A tyrosine stood at the centre of the binding site on the target, a bacterial protein of the Activator of Hsp90 ATPase 1 family. It belonged to a largely hydrophobic helical stretch, beside strands and loops bearing aromatic and charged side chains. All structures and outcomes described here were computed, and none was measured.

Target sequence: MKKSVITATLKTDIKKVWEVVTNNNEYEWRSDLSKIDVSADGNSFMEYTKDNFTTEFNITLKKPYERYEFDMTNKNMKGHWIGVFTPVNNGTKIEFTEEVSVNNPLMNLFAGLYIKKQQLVYIADLRKKLDEI

Starting binder sequence: NNGLSDEDTEILIRVSLRLIKVLDRVLENGEELDFDEVLRVAEKEGGITFEQFEKLIENLFKAEKYTSELLEKMFKVMDKMFGVR

Computed backbone of the complex, before any changes:
Amino acid sequence: MKKSVITATLKTDIKKVWEVVTNNNEYEWRSDLSKIDVSADGNSFMEYTKDNFTTEFNITLKKPYERYEFDMTNKNMKGHWIGVFTPVNNGTKIEFTEEVSVNNPLMNLFAGLYIKKQQLVYIADLRKKLDEI
Amino acid sequence: NNGLSDEDTEILIRVSLRLIKVLDRVLENGEELDFDEVLRVAEKEGGITFEQFEKLIENLFKAEKYTSELLEKMFKVMDKMFGVR
């Protein structure tokens, strides 16, 4: 099991930050994806990488402006994602946690570094979407 | 001299160079990464178990120095096969 936590303080209001992070129908701001397919009931979604590798996500908790959680699964890993959102003076504090079990030992060796790199890419993409950089 | 012996450094280099060739094949041919082949590389090229190779690599990561080519190619494999948010 690999665990990685990233925190950031954003200058954007919590309602807007929440909207961007949780709206899986608008994903052009994600530099690592080609597509997201959202289920009819909105409780799951499928992310496609630029090479069309797929990962299935199932929402397990959605507490508006506070907490967003989902499970993620593909042929190489399973994991859980936790997003905590806190209003702060003139913005929003976010804390995103990924917990991943990897079934390939070579991938597992690099998983902690890769997850951290992906978290940094995500935060950079988010800041660009919010016009903060 | 990054906190590893000369022997450990030589082992890391040999195993890493061979694994880079494995990763190149995976990337070029769209193959899946074969763990049994990875184990054989560590044992044949390094004379060590994969667990010993893993510890050597982890020590290198802690020194904030990466084996840049191995890391770069492994991240490219993971971009294709390891979708995390």
């Amino acid at each position: 099991m690999k665990k990685s936590v990233i925190t950031a303080t954003l200058k954007t209001d919590i309602k807007k930050v929440w909207e961007v992070v949780t709206n899986n129908n608008e994903y052009e701001w994600r530099s690592d994806l080609s597509k997201i397919d959202v289920s009819a009931d909105g409780n799951s979604f499928m992310e496609y990488t630029k090479d069309n590798f797929t990962t299935e996500f199932n929402i397990t908790l959605k507490k508006p402006y506070e907490r967003y959680e989902f499970d993620m699964t593909n042929k190489n890993m399973k994991g859980h994602w936790i997003g905590v959102f806190t209003p702060v003076n003139n913005g929003t504090k976010i804390e995103f946690t990924e917990e991943v079990s990897v079934n390939n030992p070579l991938m597992n060796l690099f998983a902690g570094l890769y997850i951290k790199k992906q978290q940094l890419v995500y935060i950079a993409d988010l800041r660009k979407k919010l016009d903060e950089i | 001299n990054n906190g590893l012996s000369d022997e450990d450094t030589e082992i890391l280099i040999r195993v890493s160079l061979r694994l880079i060739k494995v990763l190149d094949r995976v990337l070029e041919n769209g193959e899946e990464l074969d763990f049994d082949e990875v184990l054989r590389v560590a044992e044949k090229e390094g004379g060590i178990t994969f667990e010993q190779f893993e510890k050597l690599i982890e020590n290198l990561f802690k020194a904030e120095k990466y084996t840049s080519e191995l890391l770069e190619k492994m991240f490219k494999v993971m971009d294709k096969m390891f979708g995390v948010r």

The binder had 85 residues. Its fourth helix lay against that tyrosine, target Y114, while its second and third helices met target P105, L106 and L109. Each mutant was built on and compared with the current lead, initially the starting design. Replaced residues always belong to the binder and their partners to the target.

## Mutant 1: F50R/I57A/F82P

Before these replacements, F50 rested on target P105, I57 on L109, and F82 on M77, V100, V102 and Y114. Predicted binding was reduced. No reliable complex was obtained. Adding a charge, shortening a hydrophobic side chain and putting proline in a helix could each have contributed, but their effects could not be separated.

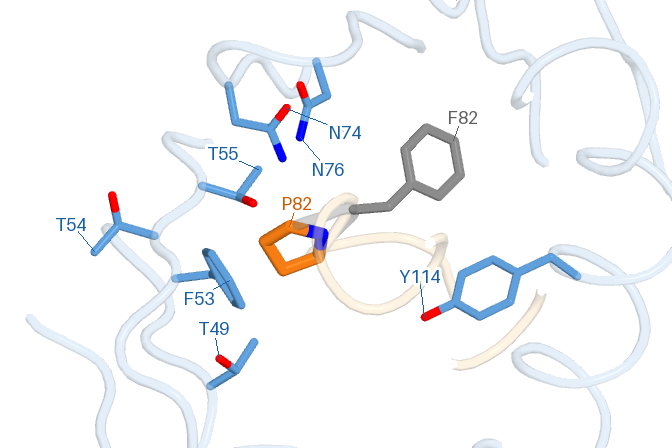
Close-up of F82P with target F53, T55, N74 and Y114; in all close-ups the old side chain is gray, the new one orange and the target's residues blue. Dashes in these pictures mark polar contacts in a single prediction; the text follows the consensus of the predictions, so the two can differ.

## Mutant 2: V38I

V38I added a carbon to a second-helix side chain that touched target L106. Predicted affinity decreased, and the binder's placement became uncertain. Since hydrophobic character was preserved, the position may have had little room for extra bulk.

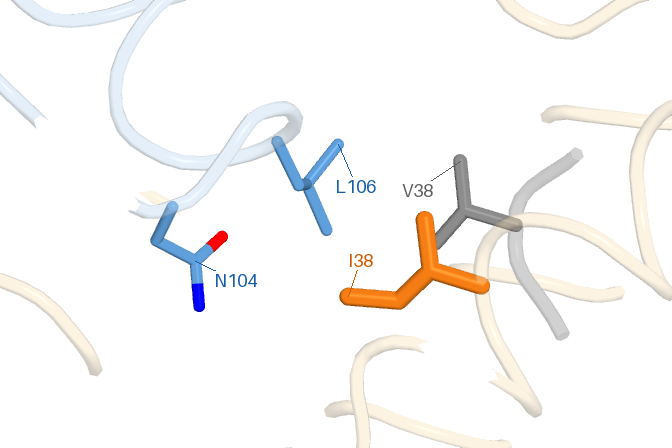
V38I with target N104 and L106.

## Mutant 3: D79F

D79, in the fourth helix, packed against target Y114, made hydrogen bonds to it, including through the backbone, and formed a salt bridge with K117. With D79F, the predicted effect was negative. The model gave no dependable arrangement, but phenylalanine could supply neither the charge nor the side-chain hydrogen bonding of aspartate, which probably mattered.

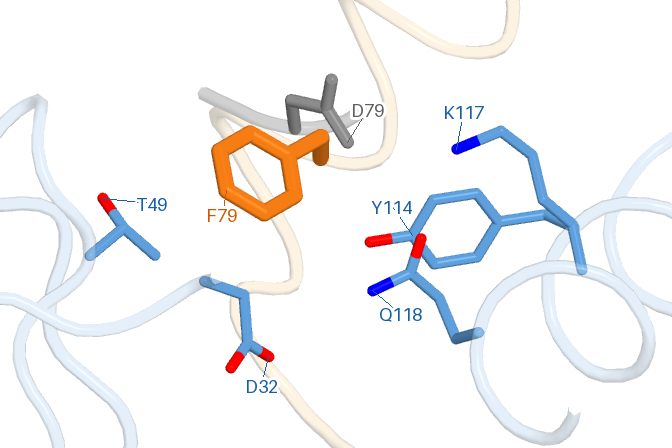
D79F with target Y114, K117 and Q118.

## Mutant 4: E58K

E58K reversed the charge of a third-helix residue that only grazed target L109. Predicted binding was improved, and this mutant became the current lead. K58 packed on L109, as did binder F53, while binder V84 lost contact with target M77. Lysine's long aliphatic stem may have helped cover the leucine, apparently outweighing the nearby like charge of target K2.

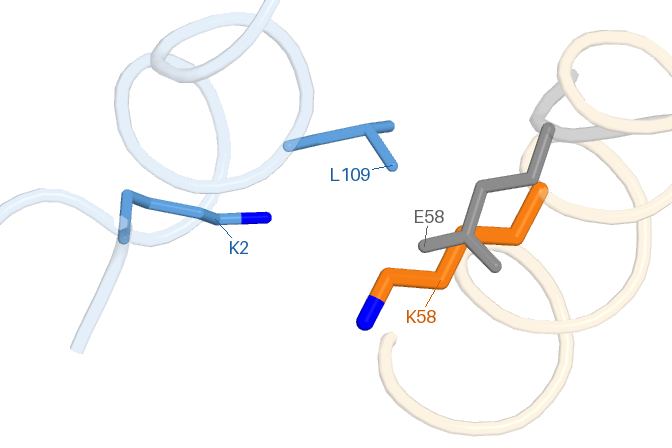
E58K with target K2 and L109.

## Mutant 5: M81E

M81 lay against target M107 and made a backbone hydrogen bond to N76. The M81E mutant was expected to be a much weaker binder. Its position on the target was unresolved. Glutamate could in principle keep the backbone bond, so the likelier cause was a charge placed where methionine had met a nonpolar partner.

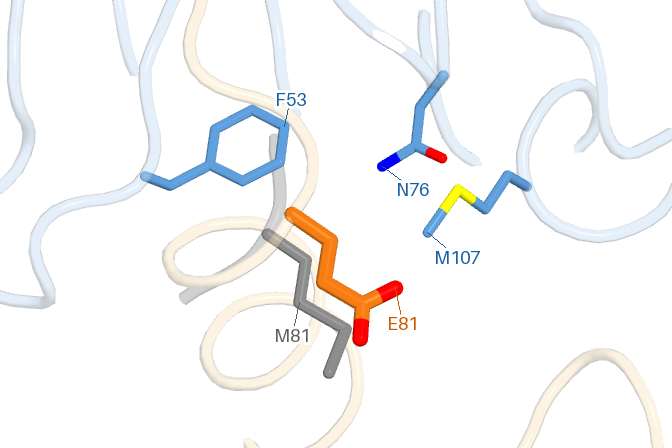
M81E with target F53, N76 and M107.

## Mutant 6: V38T/K80E/V84M

In the current lead, V38 contacted target L106, K80 lay against D51, and V84, in the C-terminal tail, touched Y114 and Q118. Replacing all three made predicted affinity much lower, with no trustworthy binding geometry. Repulsion between the new glutamate and target D51 was plausible, although a more polar residue at 38 or a longer one at 84 could also have been responsible.

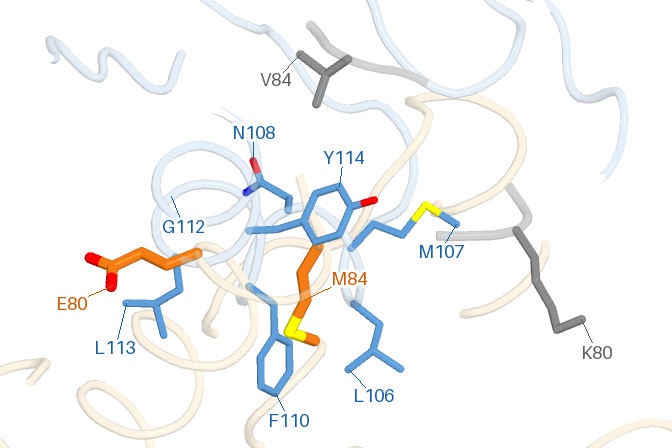
V84M and K80E, overlaid on the earlier design's pose, with target M107, F110, L113 and Y114.

## Mutant 7: E54R

E54R exchanged acid for base in the third helix, where the glutamate packed on target L109. Predicted affinity decreased, and the complex could not be modelled with confidence. The original contact did not explain this result, but the benefit of a positive charge at 58 evidently did not extend one turn along the helix.

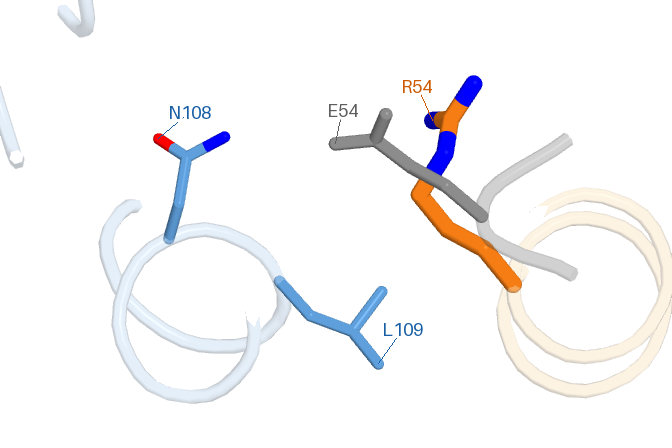
E54R with target N108 and L109.

## Mutant 8: R85E

The terminal R85 formed a salt bridge with target E47 and lay against F70, W81 and Y122, close to the like charge of R30. R85E had a strongly negative predicted effect and left the binding mode undefined. An acid facing an acid, together with the loss of arginine's flat guanidinium group among aromatic rings, probably outweighed any attraction to R30.

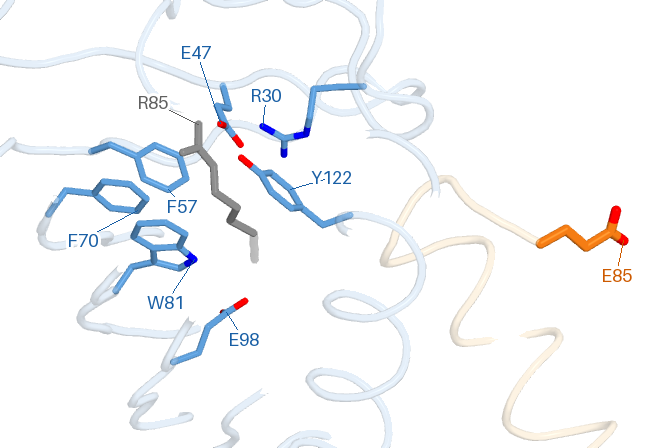
R85E, overlaid on the earlier design's pose, with target R30, E47, F70, W81 and Y122.

## Mutant 9: D79I

D79I put a branched aliphatic residue in place of the aspartate that hydrogen-bonded to target Y114 and paired with K117. Predicted binding was reduced, and no convincing complex emerged. Taken with D79F, this suggested that hydrophobic bulk of either shape could not substitute for the polar interactions.

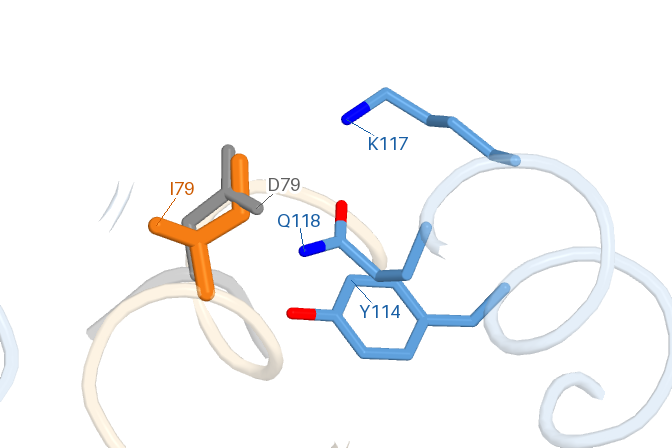
D79I with target Y114, K117 and Q118.

## Mutant 10: F61G

F61, in the loop after the third helix, covered target L109, F110 and L113. F61G removed its side chain, and predicted affinity was lower. The binder could not be placed reliably. Lost packing was one possible cause, and the extra flexibility that glycine gives a loop was another.

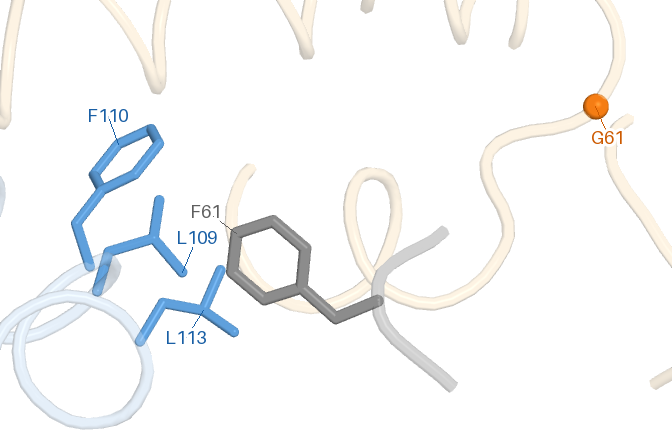
F61G, overlaid on the earlier design's pose, with target L109, F110 and L113.

## Mutant 11: V38Q

V38Q introduced a longer, polar side chain where valine met target L106. This mutant was expected to be a weaker binder, and its orientation remained in doubt. Glutamine, like isoleucine, is larger than valine, so crowding could account for both results; an amide would also be a poor partner for leucine.

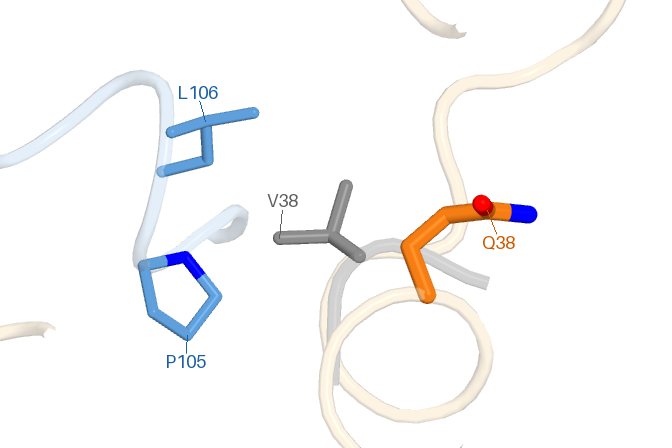
V38Q with target P105 and L106.

## Mutant 12: Y66L

Y66, in the fourth helix, had touched target L113 in the starting design but made no persistent contact in the current lead. The predicted effect of Y66L was negative, and no well-defined complex was found. Interface contacts offered no explanation; the tyrosine may have supported the binder's own fold.

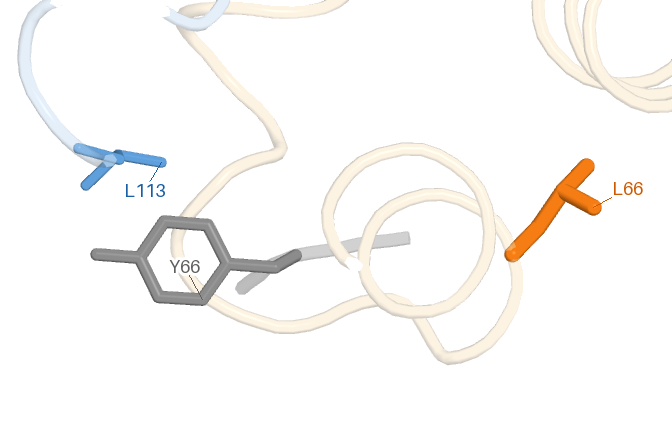
Y66L, overlaid on the earlier design's pose, with target L113.

## Mutant 13: F61M

F61M replaced the ring lying on target L109, F110 and L113 with a flexible hydrophobic chain. Predicted affinity decreased sharply, without a credible docked structure. Hydrophobicity alone was thus insufficient. Methionine and glycine may both have left this loop less well ordered, although the contacts did not explain why methionine fared worse.

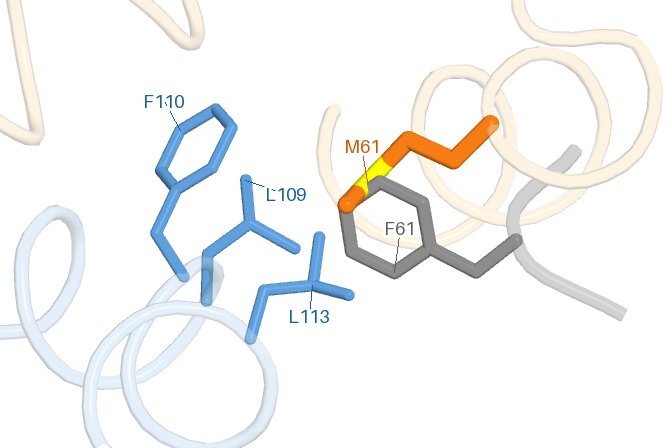
F61M with target L109, F110 and L113.

## Mutant 14: E32P/V38A/G83F

Loop residue E32 formed a salt bridge with target K75, V38 touched L106, and G83 in the tail made a backbone hydrogen bond to T55. With all three replaced, predicted binding was greatly reduced and the interface could not be resolved. Loss of the charge pair, thinner packing and a bulky ring in the tail were all possible causes, none tested alone.

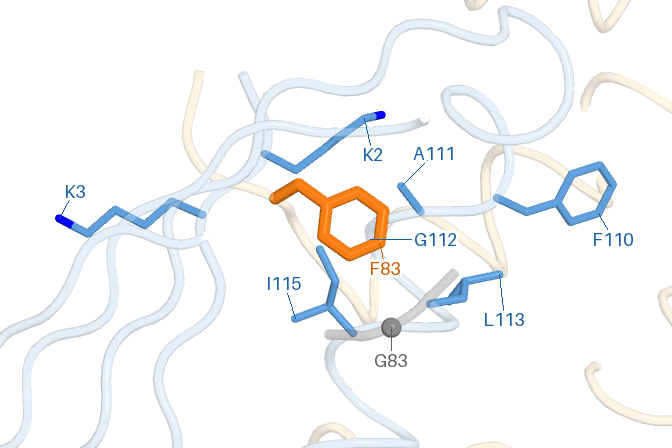
G83F, overlaid on the earlier design's pose, with target F110, A111, L113 and I115.

## Mutant 15: M74I

M74 reached from the fourth helix to target L106, M107 and F110. With M74I, predicted affinity was lower. Isoleucine kept L106 and F110 but no longer touched M107, while binder I57 gained contact with F110. The shorter, branched side chain probably lacked the reach to span this patch.

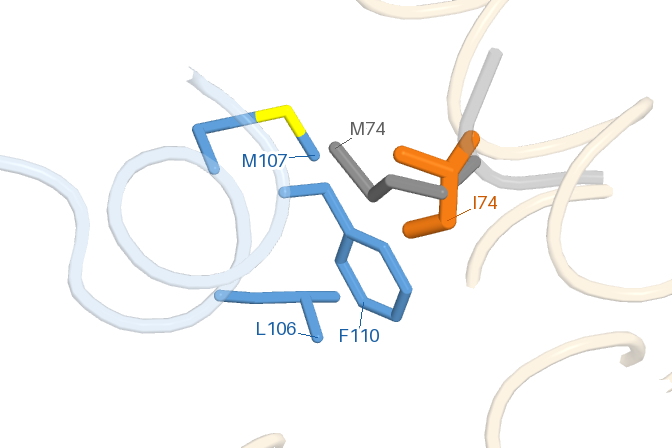
M74I with target L106, M107 and F110.

## Mutant 16: F50H/M74V/R85Q

F50 lay on target P105 and L106, M74 on L106, M107 and F110, and R85 paired with E47 among F70, W81 and Y122. The triple mutant was expected to be a far weaker binder and had no dependable placement. Shortening residue 74 and removing the positive charge at 85 were consistent with the earlier losses at those positions, but the more polar ring at 50 may also have contributed.

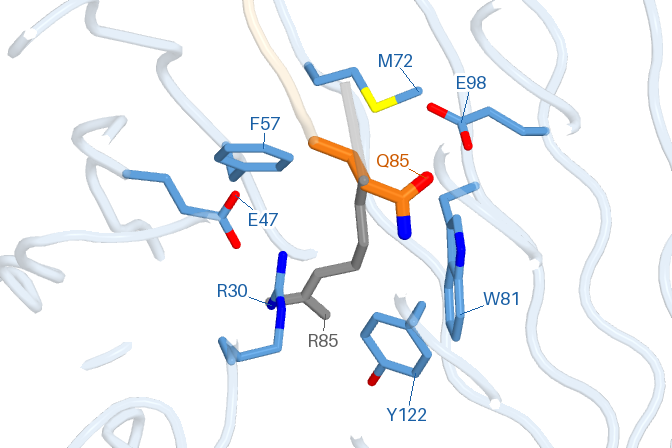
R85Q with target R30, E47, W81 and Y122.

## Mutant 17: M78L

M78, in the fourth helix, contacted target M107, F110, A111 and Y114. After M78L, predicted binding was essentially unchanged, and the current lead was retained with its methionine. Leucine kept M107 and Y114 while giving up F110 and A111, suggesting that the retained contacts were sufficient here.

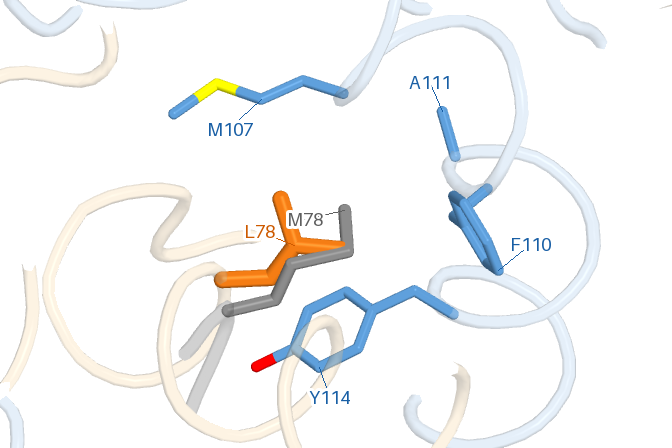
M78L with target M107, F110, A111 and Y114.

## Mutant 18: F82V

F82V shrank the side chain at the end of the fourth helix that packed on target M77, V102 and Y114. Predicted affinity increased greatly, and the mutant became the current lead, retaining E58K. V82 packed on target T49 and F53 and made backbone hydrogen bonds to T55 and N74. Binder I20, L27 and L33 gained contacts with target F110, M107 and P105, respectively, while binder F35 and F50 left P105 and G83 lost its bond to T55.

The smaller residue may have let the end of the helix settle closer to the target's strands. Proline, tried here only alongside other replacements, is also small but lacks a backbone NH for hydrogen bonding.

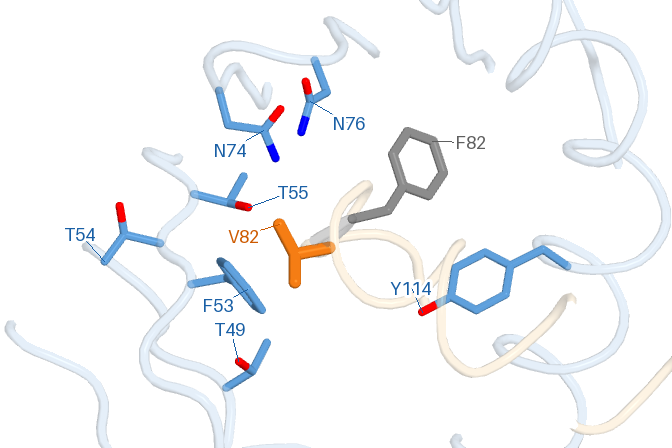
F82V with target T49, F53, T55, N74 and Y114.

## Mutant 19: A42L/F53Y/F61P

A42, in the second helix, had no lasting target contact, binder F53 touched target L109, and F61 lay on F110 and L113. The predicted effect of the three replacements was positive, and all were carried forward. Y53 kept L109, whereas neither L42 nor P61 steadily touched the target. The binder shifted: L33 gained a backbone hydrogen bond to target N104 and packing on M107, and F35 returned to P105. Binder L19, I20 and L23 lost their contacts with target L106, F110 and M107, respectively.

Proline may have stiffened the loop in a way glycine and methionine could not, but no single replacement could be credited. The F61 ring was evidently dispensable in this combination.

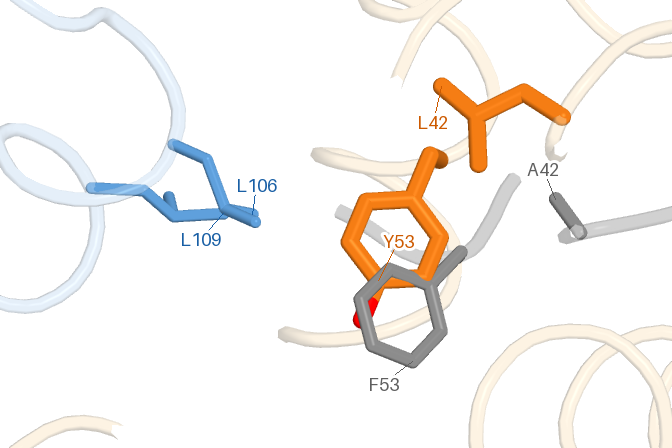
F53Y and A42L with target L106 and L109.

## The resulting design and the site's preferences

Mutant 19, carrying A42L/F53Y/E58K/F61P/F82V relative to the start, was the best design overall. Its predicted affinity was much higher than that of the starting binder, and its interface was modelled with confidence.

Final binder sequence: NNGLSDEDTEILIRVSLRLIKVLDRVLENGEELDFDEVLRVLEKEGGITFEQYEKLIKNLPKAEKYTSELLEKMFKVMDKMVGVR

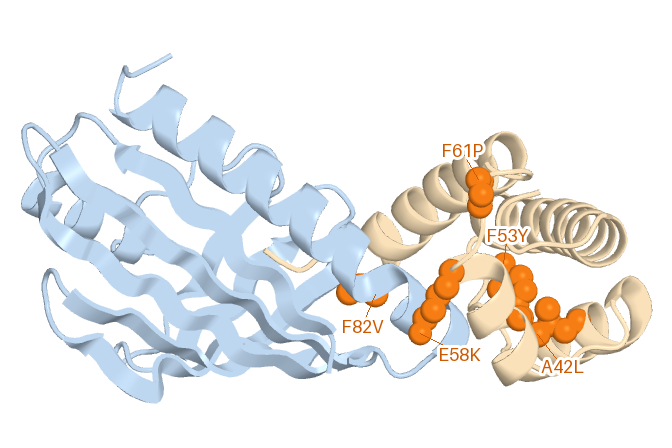
The whole final complex, with the target pale blue, the binder pale orange and the side chains that differ from the start as orange spheres.

The predictions favored close hydrophobic coverage of the target's helical stretch from P105 to Y114, supplied by binder L33, F35, V38, F50, Y53, I57, L71, M74, F75, M78 and M81. Shape mattered, with compact valine preferred at 38 and long methionine at 74, whereas 78 accepted methionine or leucine. At 82, valine was strongly favored over phenylalanine. In the final model it kept its backbone bond to target N74 but packed on M77, V102 and Y114, so its exact seating depended on the surrounding design.

The favored polar anchors were an aspartate at 79 for target Y114 and K117, and an arginine at 85 for E47 and the neighboring aromatic rings. Binder K80 also paired with target D51, although it was never replaced alone. Lysine was preferred to glutamate at 58, despite making no steady contact in the final model.

The predictions argued against larger residues at 38, hydrophobic ones at 79, glutamate at 81 or 85, isoleucine at 74, arginine at 54 and leucine at 66. At 61, glycine and methionine were disfavored, while proline was supported only together with A42L and F53Y.